Side-chain swaps in a minibinder against a phage tail assembly protein

The target was a phage tail assembly protein from Corynebacterium, or possibly one domain of it. Its site was largely helical, a patch of hydrophobic side chains bordered by many acidic ones.

Target sequence: MATFTLDSLREVVDKKYAPTVIEDGDTRYELPNILRLEKKKRDKIFDLIASIEGAIEDGDGEDFDAQLSIFSEIIETAEKNGNGKALVNNLDDPAMLLEVATSWMEASELGEAEL

Starting minibinder, 94 residues: DDEFFEKIKEFLENAPKATEEEFKEFKEINNKFLKDYPPEKFRLYRVIYNGHLNEIEYLIKKLEKDPDDEDILKEIESVVKRAERLLKKIKKLQ

The predicted pose of the binder on its target:
Amino acid sequence: MATFTLDSLREVVDKKYAPTVIEDGDTRYELPNILRLEKKKRDKIFDLIASIEGAIEDGDGEDFDAQLSIFSEIIETAEKNGNGKALVNNLDDPAMLLEVATSWMEASELGEAEL
Amino acid sequence: DDEFFEKIKEFLENAPKATEEEFKEFKEINNKFLKDYPPEKFRLYRVIYNGHLNEIEYLIKKLEKDPDDEDILKEIESVVKRAERLLKKIKKLQ
């Protein structure tokens, strides 16, 4: 049986579900773990994920631009400081956009802060 | 299944040497493979892996235009390592 104080439980949860943070000068972009998003945002993001999964299951060579567009919308929806549009506009290299999106999704899927 | 995972890993390690067309064929093989996994159990992992493959394909296209760019090569190798780590986790969760 494990016993937690409220502070130790907060520390465990905060470390395990840490946000993905991107800083650009004075602007801080923050992508909270998917489990910490508002339900409305979480539902939208899972709908977008389902679109990617549908393309995979259909076996078509997914249109690169279509996939990139879906990842852009996921990032824009997840950004909590109202700067999502600015963030995706700054990630104008497809490699940068994909790296941010996959990193955020890996962090959200694993539920572990340091991996 | 184990033999398939080892072949995928071997191809990923050689991705910097692949043409864009060769990597597109590899993506198609991987997408067929991913259809066989239960969607509910591996949902985000499939989407993340697909994202890695798309990034590698994009970087291969850039490398073909500038074959001596060592930064692109290093970026491909970095994404390959992320893809291999994720593939290992997918196999472990079976």

Binder helix 3 lay across target residues including Ile49, Phe64, Phe71 and Met105, with helices 2 and 4 reaching the acidic border. The structures were modeled, and every effect on binding should be read as a prediction drawn from them. Each candidate was made from, and compared with, the best design so far, called the template. Swapped residues always belong to the binder, and their contact partners to the target.

1. The first candidate changed Arg43 to Glu in helix 3, where the arginine had only grazed target Phe46 and Glu53. Computed binding went down, and the starting design remained the template. The complex could not be modeled reliably, but a carboxylate placed near Glu53 may have been repelled.

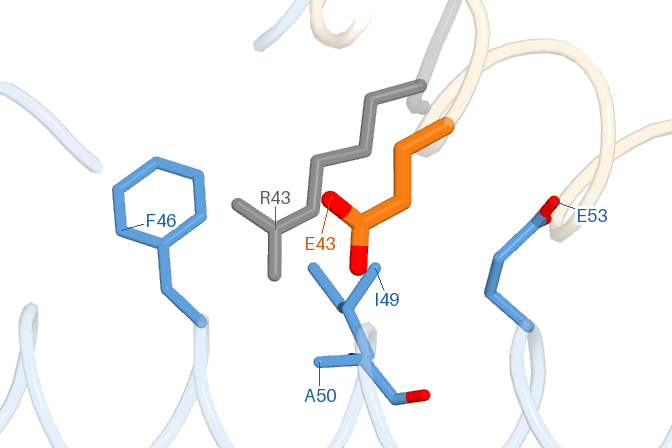
Arg43 to Glu near target Phe46 and Glu53, with the old side chain gray, the new one orange and target residues blue. Dashes in these pictures mark polar contacts in a single prediction; the text counts only contacts that most of the models share.

2. Asn50 to Val was paired with Arg82 to Trp. Asn50, in helix 3, had rested against target Ile56, while Arg82, in helix 4, had hydrogen-bonded to Thr102 and Ser103 and formed a salt bridge with Glu106. The pair lowered computed binding. No dependable placement emerged; losing the arginine's polar contacts was a plausible cost, though neither swap was tested alone.

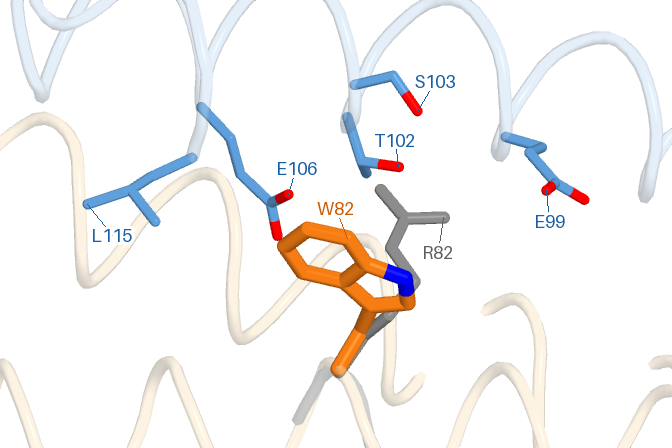
Arg82 to Trp, overlaid on the earlier design's pose, near target Thr102, Ser103 and Glu106.

3. In helix 2, Lys27 to Arg replaced a side chain that just reached target Glu62. Computed binding went up, and this candidate became the template. Arg27 lay against Glu62, perhaps because its longer side chain and broad guanidinium group suited that acidic loop. Elsewhere, binder Ile48 met Thr102, binder Asn50 met Gly61, and binder Asn54 hydrogen-bonded to the Gly61 backbone.

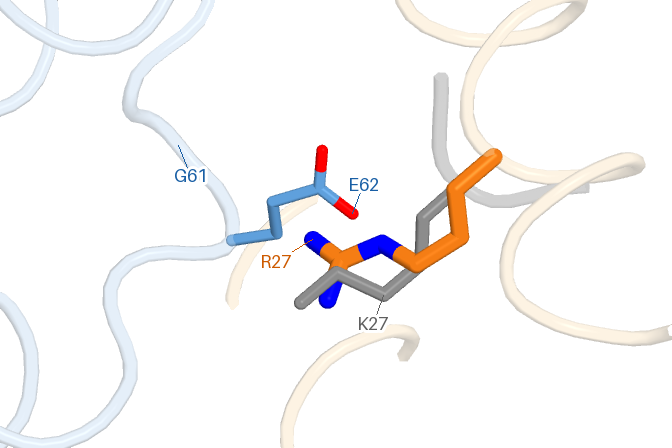
Lys27 to Arg beside target Gly61 and Glu62.

4. Val47 to Leu and Asn54 to Pro both altered helix 3. Val47 had sat among target Ile52, Phe71 and Met105, and Asn54 had touched Phe64 and bonded to the Gly61 backbone. Computed binding fell. The binder shifted, leaving Leu47 against Thr102, Met105 and Glu106 and Pro54 with only faint contacts, while binder Arg46 lost its salt bridge to Glu57. Leucine may have been too bulky, or proline, which lacks a backbone amide hydrogen, may have disturbed the helix.

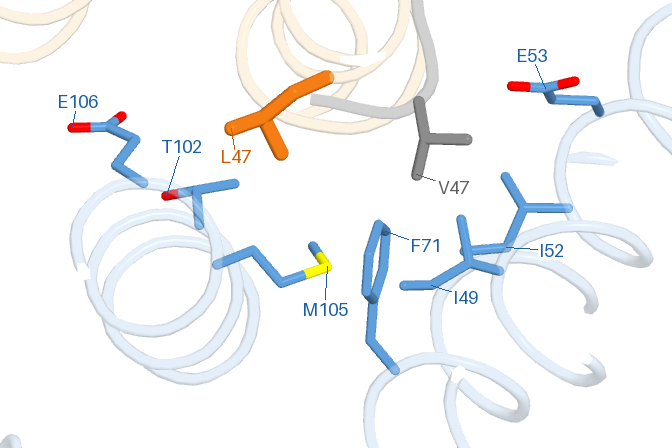
Val47 to Leu among target Ile52, Phe71, Thr102, Met105 and Glu106.

5. This candidate combined Glu20 to Lys in helix 2 with Glu40 to Ser in a loop. Neither glutamate had made lasting contact with the target. Computed binding rose, and both swaps were carried forward. The new residues had no consistent partners either, so contacts did not explain the gain. A less negative binder may have suited the acidic target.

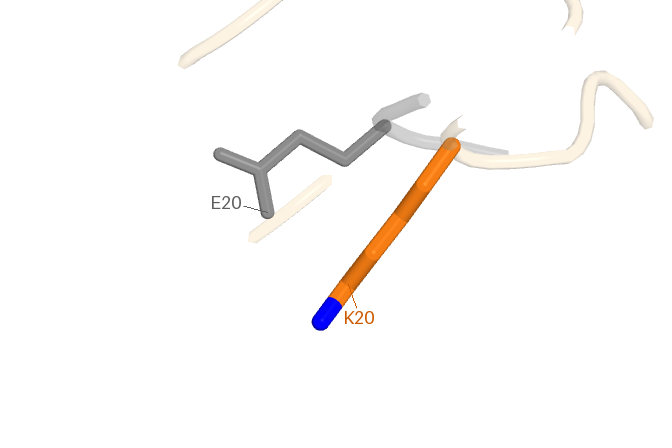
Glu20 to Lys, with no target residue close enough to be drawn.

6. Pro39 to Thr came with Arg43 to Thr. The loop proline had brushed target Glu57. In this template, Arg43 had lain against Phe46 and Glu53, with a hydrogen bond to the backbone of the former and a salt bridge to the latter. Together the swaps sent computed binding down. Thr39 had no stable partner, and Thr43 merely touched Glu53. The lost charge pairing was a likely cause, although removing proline could also have loosened the loop.

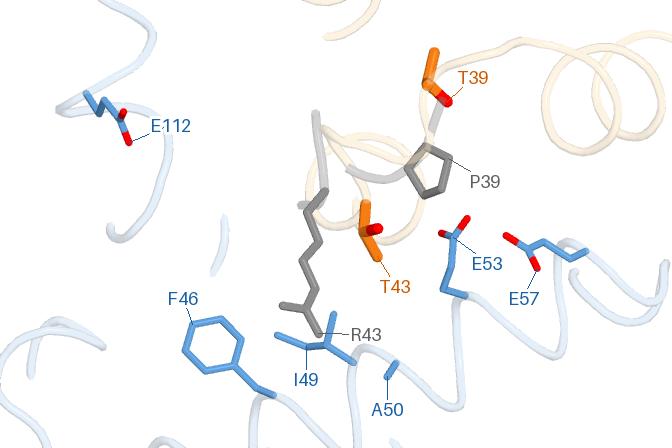
Arg43 to Thr and Pro39 to Thr near target Phe46, Glu53 and Glu57.

7. Asn54 to Leu was made alongside Lys92 to Glu. Asn54 had contacted target Phe64 and the Gly61 backbone, whereas Lys92, in helix 4, had no regular partner. Computed binding went up, and the template took on both swaps. Leu54 nestled against Glu62, Phe64 and Gln67, binder Arg27 gained a salt bridge to Glu62, and binder Leu34 reached Ile56. Since Glu92 stayed unengaged, nonpolar packing beside Phe64 seemed the likelier reason, though it was not isolated.

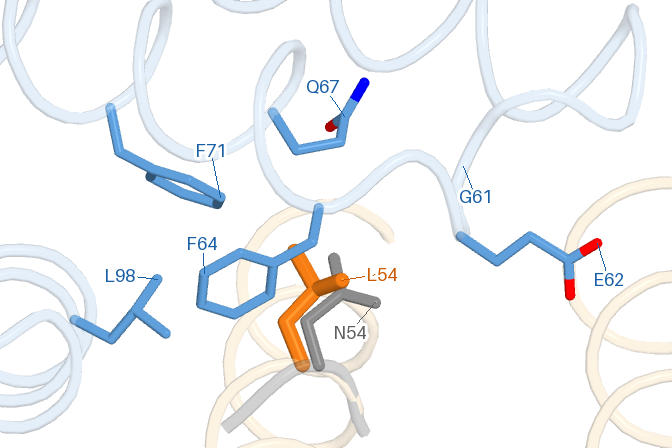
Asn54 to Leu beside target Gly61, Glu62, Phe64 and Gln67.

8. Leu44 to Thr and Tyr58 to Leu lay toward opposite ends of helix 3. Leu44 had touched target Ile49 and Glu109; Tyr58 had covered Phe64, Pro94 and Ala95 and hydrogen-bonded to Asp93. Computed binding dropped. Thr44 left Ile49 for Leu110, Gly111 and hydrogen bonds with Glu114, while Leu58 kept the packing without the Asp93 bond. Binder Val47 also lost Met105, and binder Arg46 lost Glu57. The new polar contacts apparently did not repay these losses.

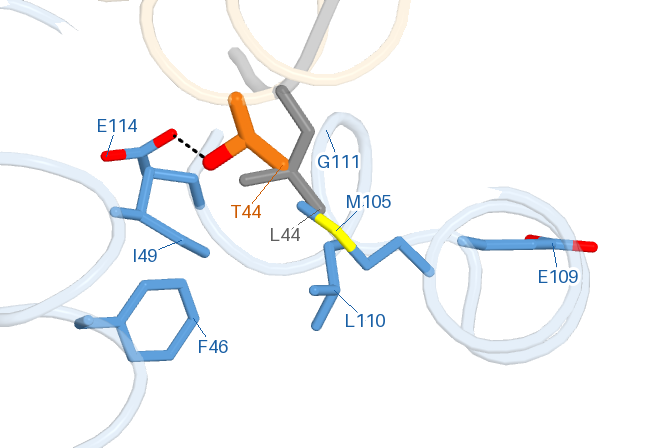
Leu44 to Thr with target Ile49, Glu109, Leu110, Gly111 and Glu114.

9. Arg43 to Glu was tried alone on the current template, where the arginine only skimmed target Phe46, Glu53 and Glu109. Computed binding went down sharply. Glu43 pressed against Ile49, Ala50 and Glu53 and bonded to the Ala50 backbone, while binder Leu44 lost Ile49 and binder Asn50 lost its bond to Gly61. Closer contact probably could not offset placing one acid beside another.

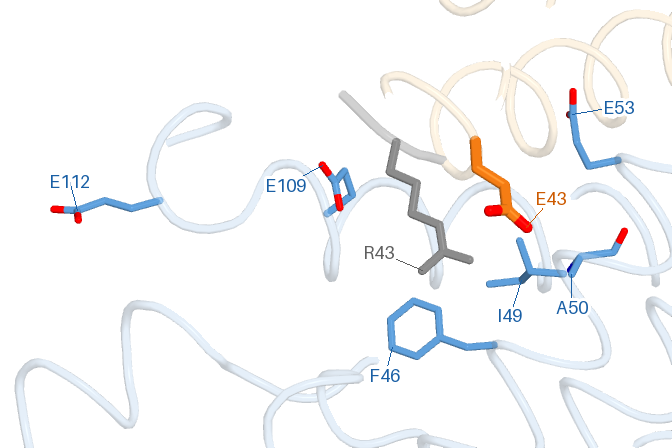
Arg43 to Glu among target Phe46, Ile49, Ala50, Glu53 and Glu109.

10. Tyr58 to Pro and Leu59 to Ile changed neighbors in helix 3. Tyr58 had engaged target Phe64 and the stretch from Asp93 to Ala95, and Leu59 had lightly touched Ala95. A large fall in computed binding followed. The binder could not be placed with confidence. Proline may have both removed the aromatic contacts and distorted the helix, though the isoleucine's share was unknown.

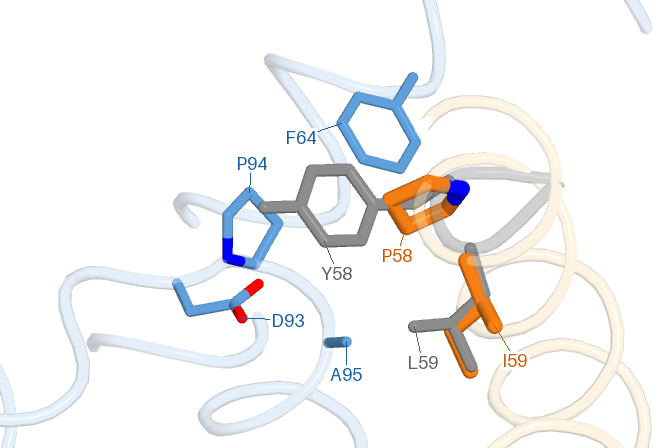
Tyr58 to Pro and Leu59 to Ile near target Phe64, Asp93, Pro94 and Ala95.

11. Arg43 to Leu was joined by Leu44 to Ser. Arg43 had made glancing contact with target Phe46, Glu53 and Glu109, and Leu44 had leaned on Ile49 and Glu109. Computed binding declined. Leu43 reached a broad patch including Ile34, Phe46, Ile49 and Met105, and Ser44 hydrogen-bonded to Glu53. The two positions had roughly traded partners, which suggested that the original order, basic then hydrophobic, fitted better.

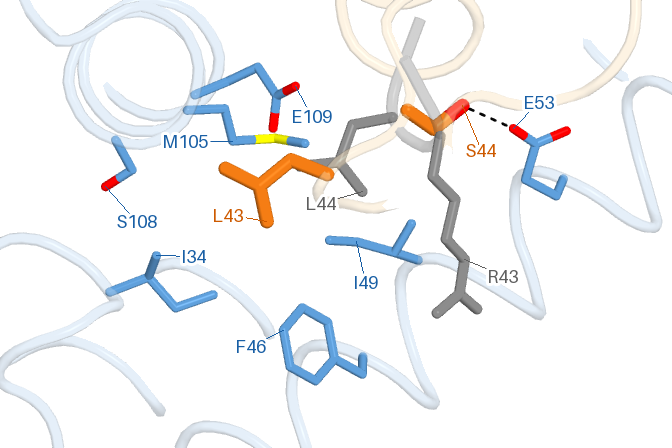
Arg43 to Leu and Leu44 to Ser, with the old binder overlaid on the new pose, near target Phe46, Ile49, Glu53 and Met105.

12. Arg46 to Trp replaced a helix 3 residue that had formed a salt bridge with target Glu57. This swap took computed binding down. Trp46 scarcely reached Ile56, and binder Arg27 lost its hydrogen bond to the Gly61 backbone. The indole seemed to offer little packing in return for the missing charge.

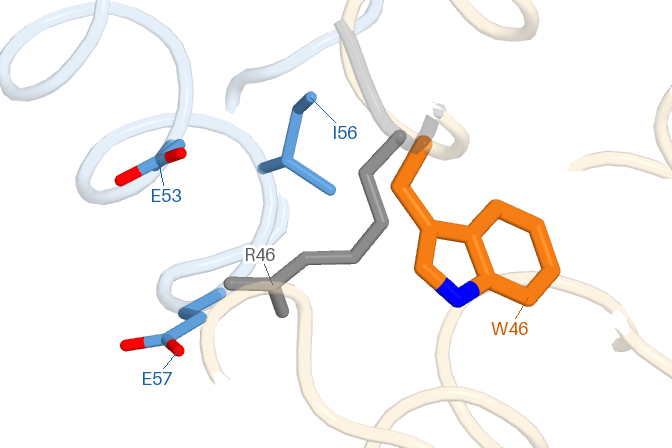
Arg46 to Trp beside target Glu53, Ile56 and Glu57.

13. Arg46 to Lys was combined with Ile48 to Ser, also in helix 3. Arg46 had paired with target Glu57, and Ile48 had rested on Met105 and Glu106. Computed binding fell steeply. The binder moved, Lys46 held no lasting contact, and Ser48 hydrogen-bonded to Glu106 and the Thr102 backbone. Binder Arg27 and Asn50 both lost their bonds to Gly61. Lysine may have lacked arginine's reach, or serine the nonpolar bulk needed at Met105.

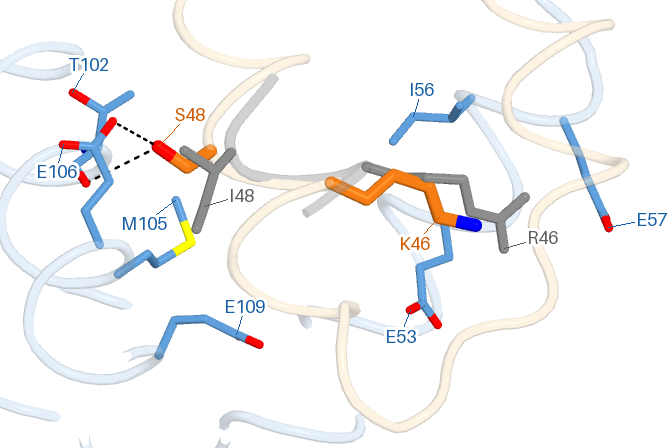
Ile48 to Ser and Arg46 to Lys with target Glu57, Thr102, Met105 and Glu106.

14. In the loop before helix 3, Phe42 to Lys replaced a ring that had lain against target Glu109. Computed binding went up, making this candidate the template. Lys42 kept that contact, binder Lys89 gained a salt bridge to Glu106, and target Ile56 met binder Arg46 instead of Leu34. A positive side chain plausibly suited this acidic stretch, although Lys42 itself showed no salt bridge.

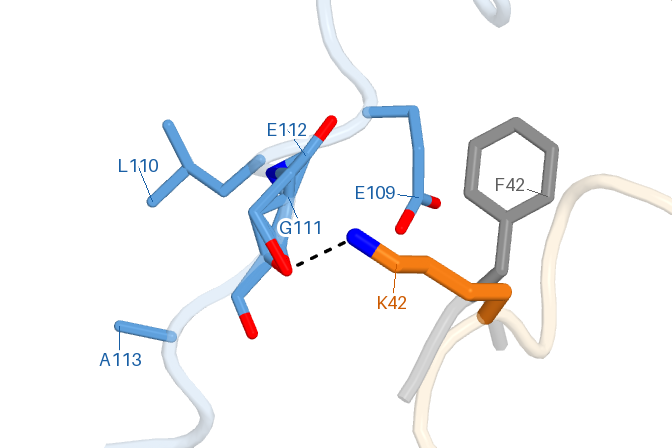
Phe42 to Lys beside the target segment from Glu109 through Ala113.

15. Arg43 to Glu was next paired with Val47 to Thr. Arg43 now had a salt bridge to target Glu53, and Val47 sat against Ile52, Phe71 and Met105. Computed binding went far down. The resulting complex was too uncertain to interpret. Charge reversal probably contributed, as it had when tested alone, and a hydroxyl in the hydrophobic patch may have added to the cost.

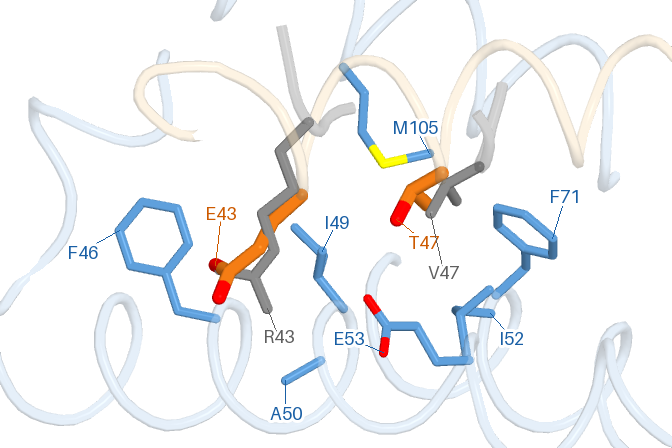
Val47 to Thr and Arg43 to Glu near target Ile52, Glu53, Phe71 and Met105.

16. Arg43 to Glu was also combined with Lys62 to Gln in helix 3. The old residues had formed salt bridges with target Glu53 and Asp93, respectively. Computed binding dropped by a wide margin, leaving the template unchanged. No trustworthy arrangement was found. Removing charge pairs at both ends of the helix was a reasonable explanation, but the effect of Gln62 alone was unknown.

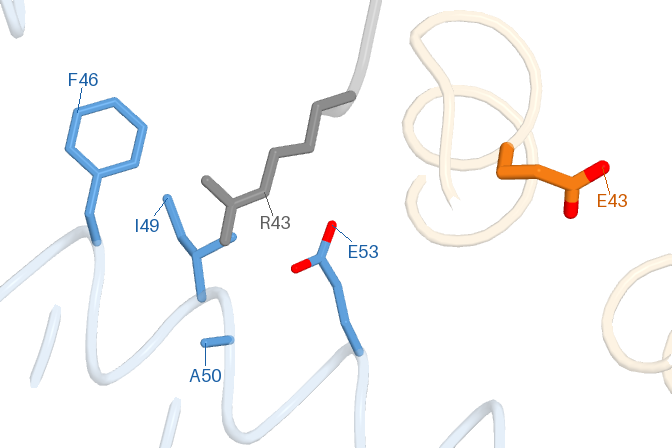
Arg43 to Glu, overlaid on the earlier design's pose, near target Phe46, Ile49, Ala50 and Glu53.

The best design was candidate 14, whose computed binding stood far above that of the start and whose interface was confidently predicted. It carried Glu20 to Lys, Lys27 to Arg, Glu40 to Ser, Phe42 to Lys, Asn54 to Leu and Lys92 to Glu.

Final sequence: DDEFFEKIKEFLENAPKATKEEFKEFREINNKFLKDYPPSKKRLYRVIYNGHLLEIEYLIKKLEKDPDDEDILKEIESVVKRAERLLKKIKELQ

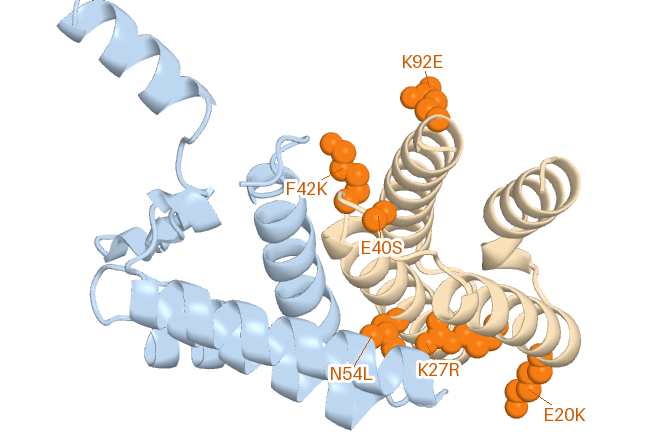
The whole final complex, with the target pale blue, the binder pale orange and side chains that differ from the start as orange spheres.

The predictions favored a binder whose helix 3 presented a nonpolar face: Leu44 on target Ile49, a compact Val47 among Ile52, Phe71 and Met105, Ile48 on Met105, and Leu54 and Tyr58 around Phe64, with the tyrosine also bonding to Asp93. Because these positions were changed only in paired swaps, their individual needs remained inferences.

Around that face, the predictions favored basic side chains opposite the target's acids. Single swaps supported Arg27 at Glu62, Lys42 at Glu109, Arg43 at Glu53 and Arg46 at Glu57, while binder Lys62, Arg82 and Lys89 made further modeled salt bridges. The clearest thing to avoid was glutamate at binder position 43. Less certainly, the predictions also disfavored proline within helix 3 and small polar residues at positions 44, 47 and 48, even where these formed new hydrogen bonds.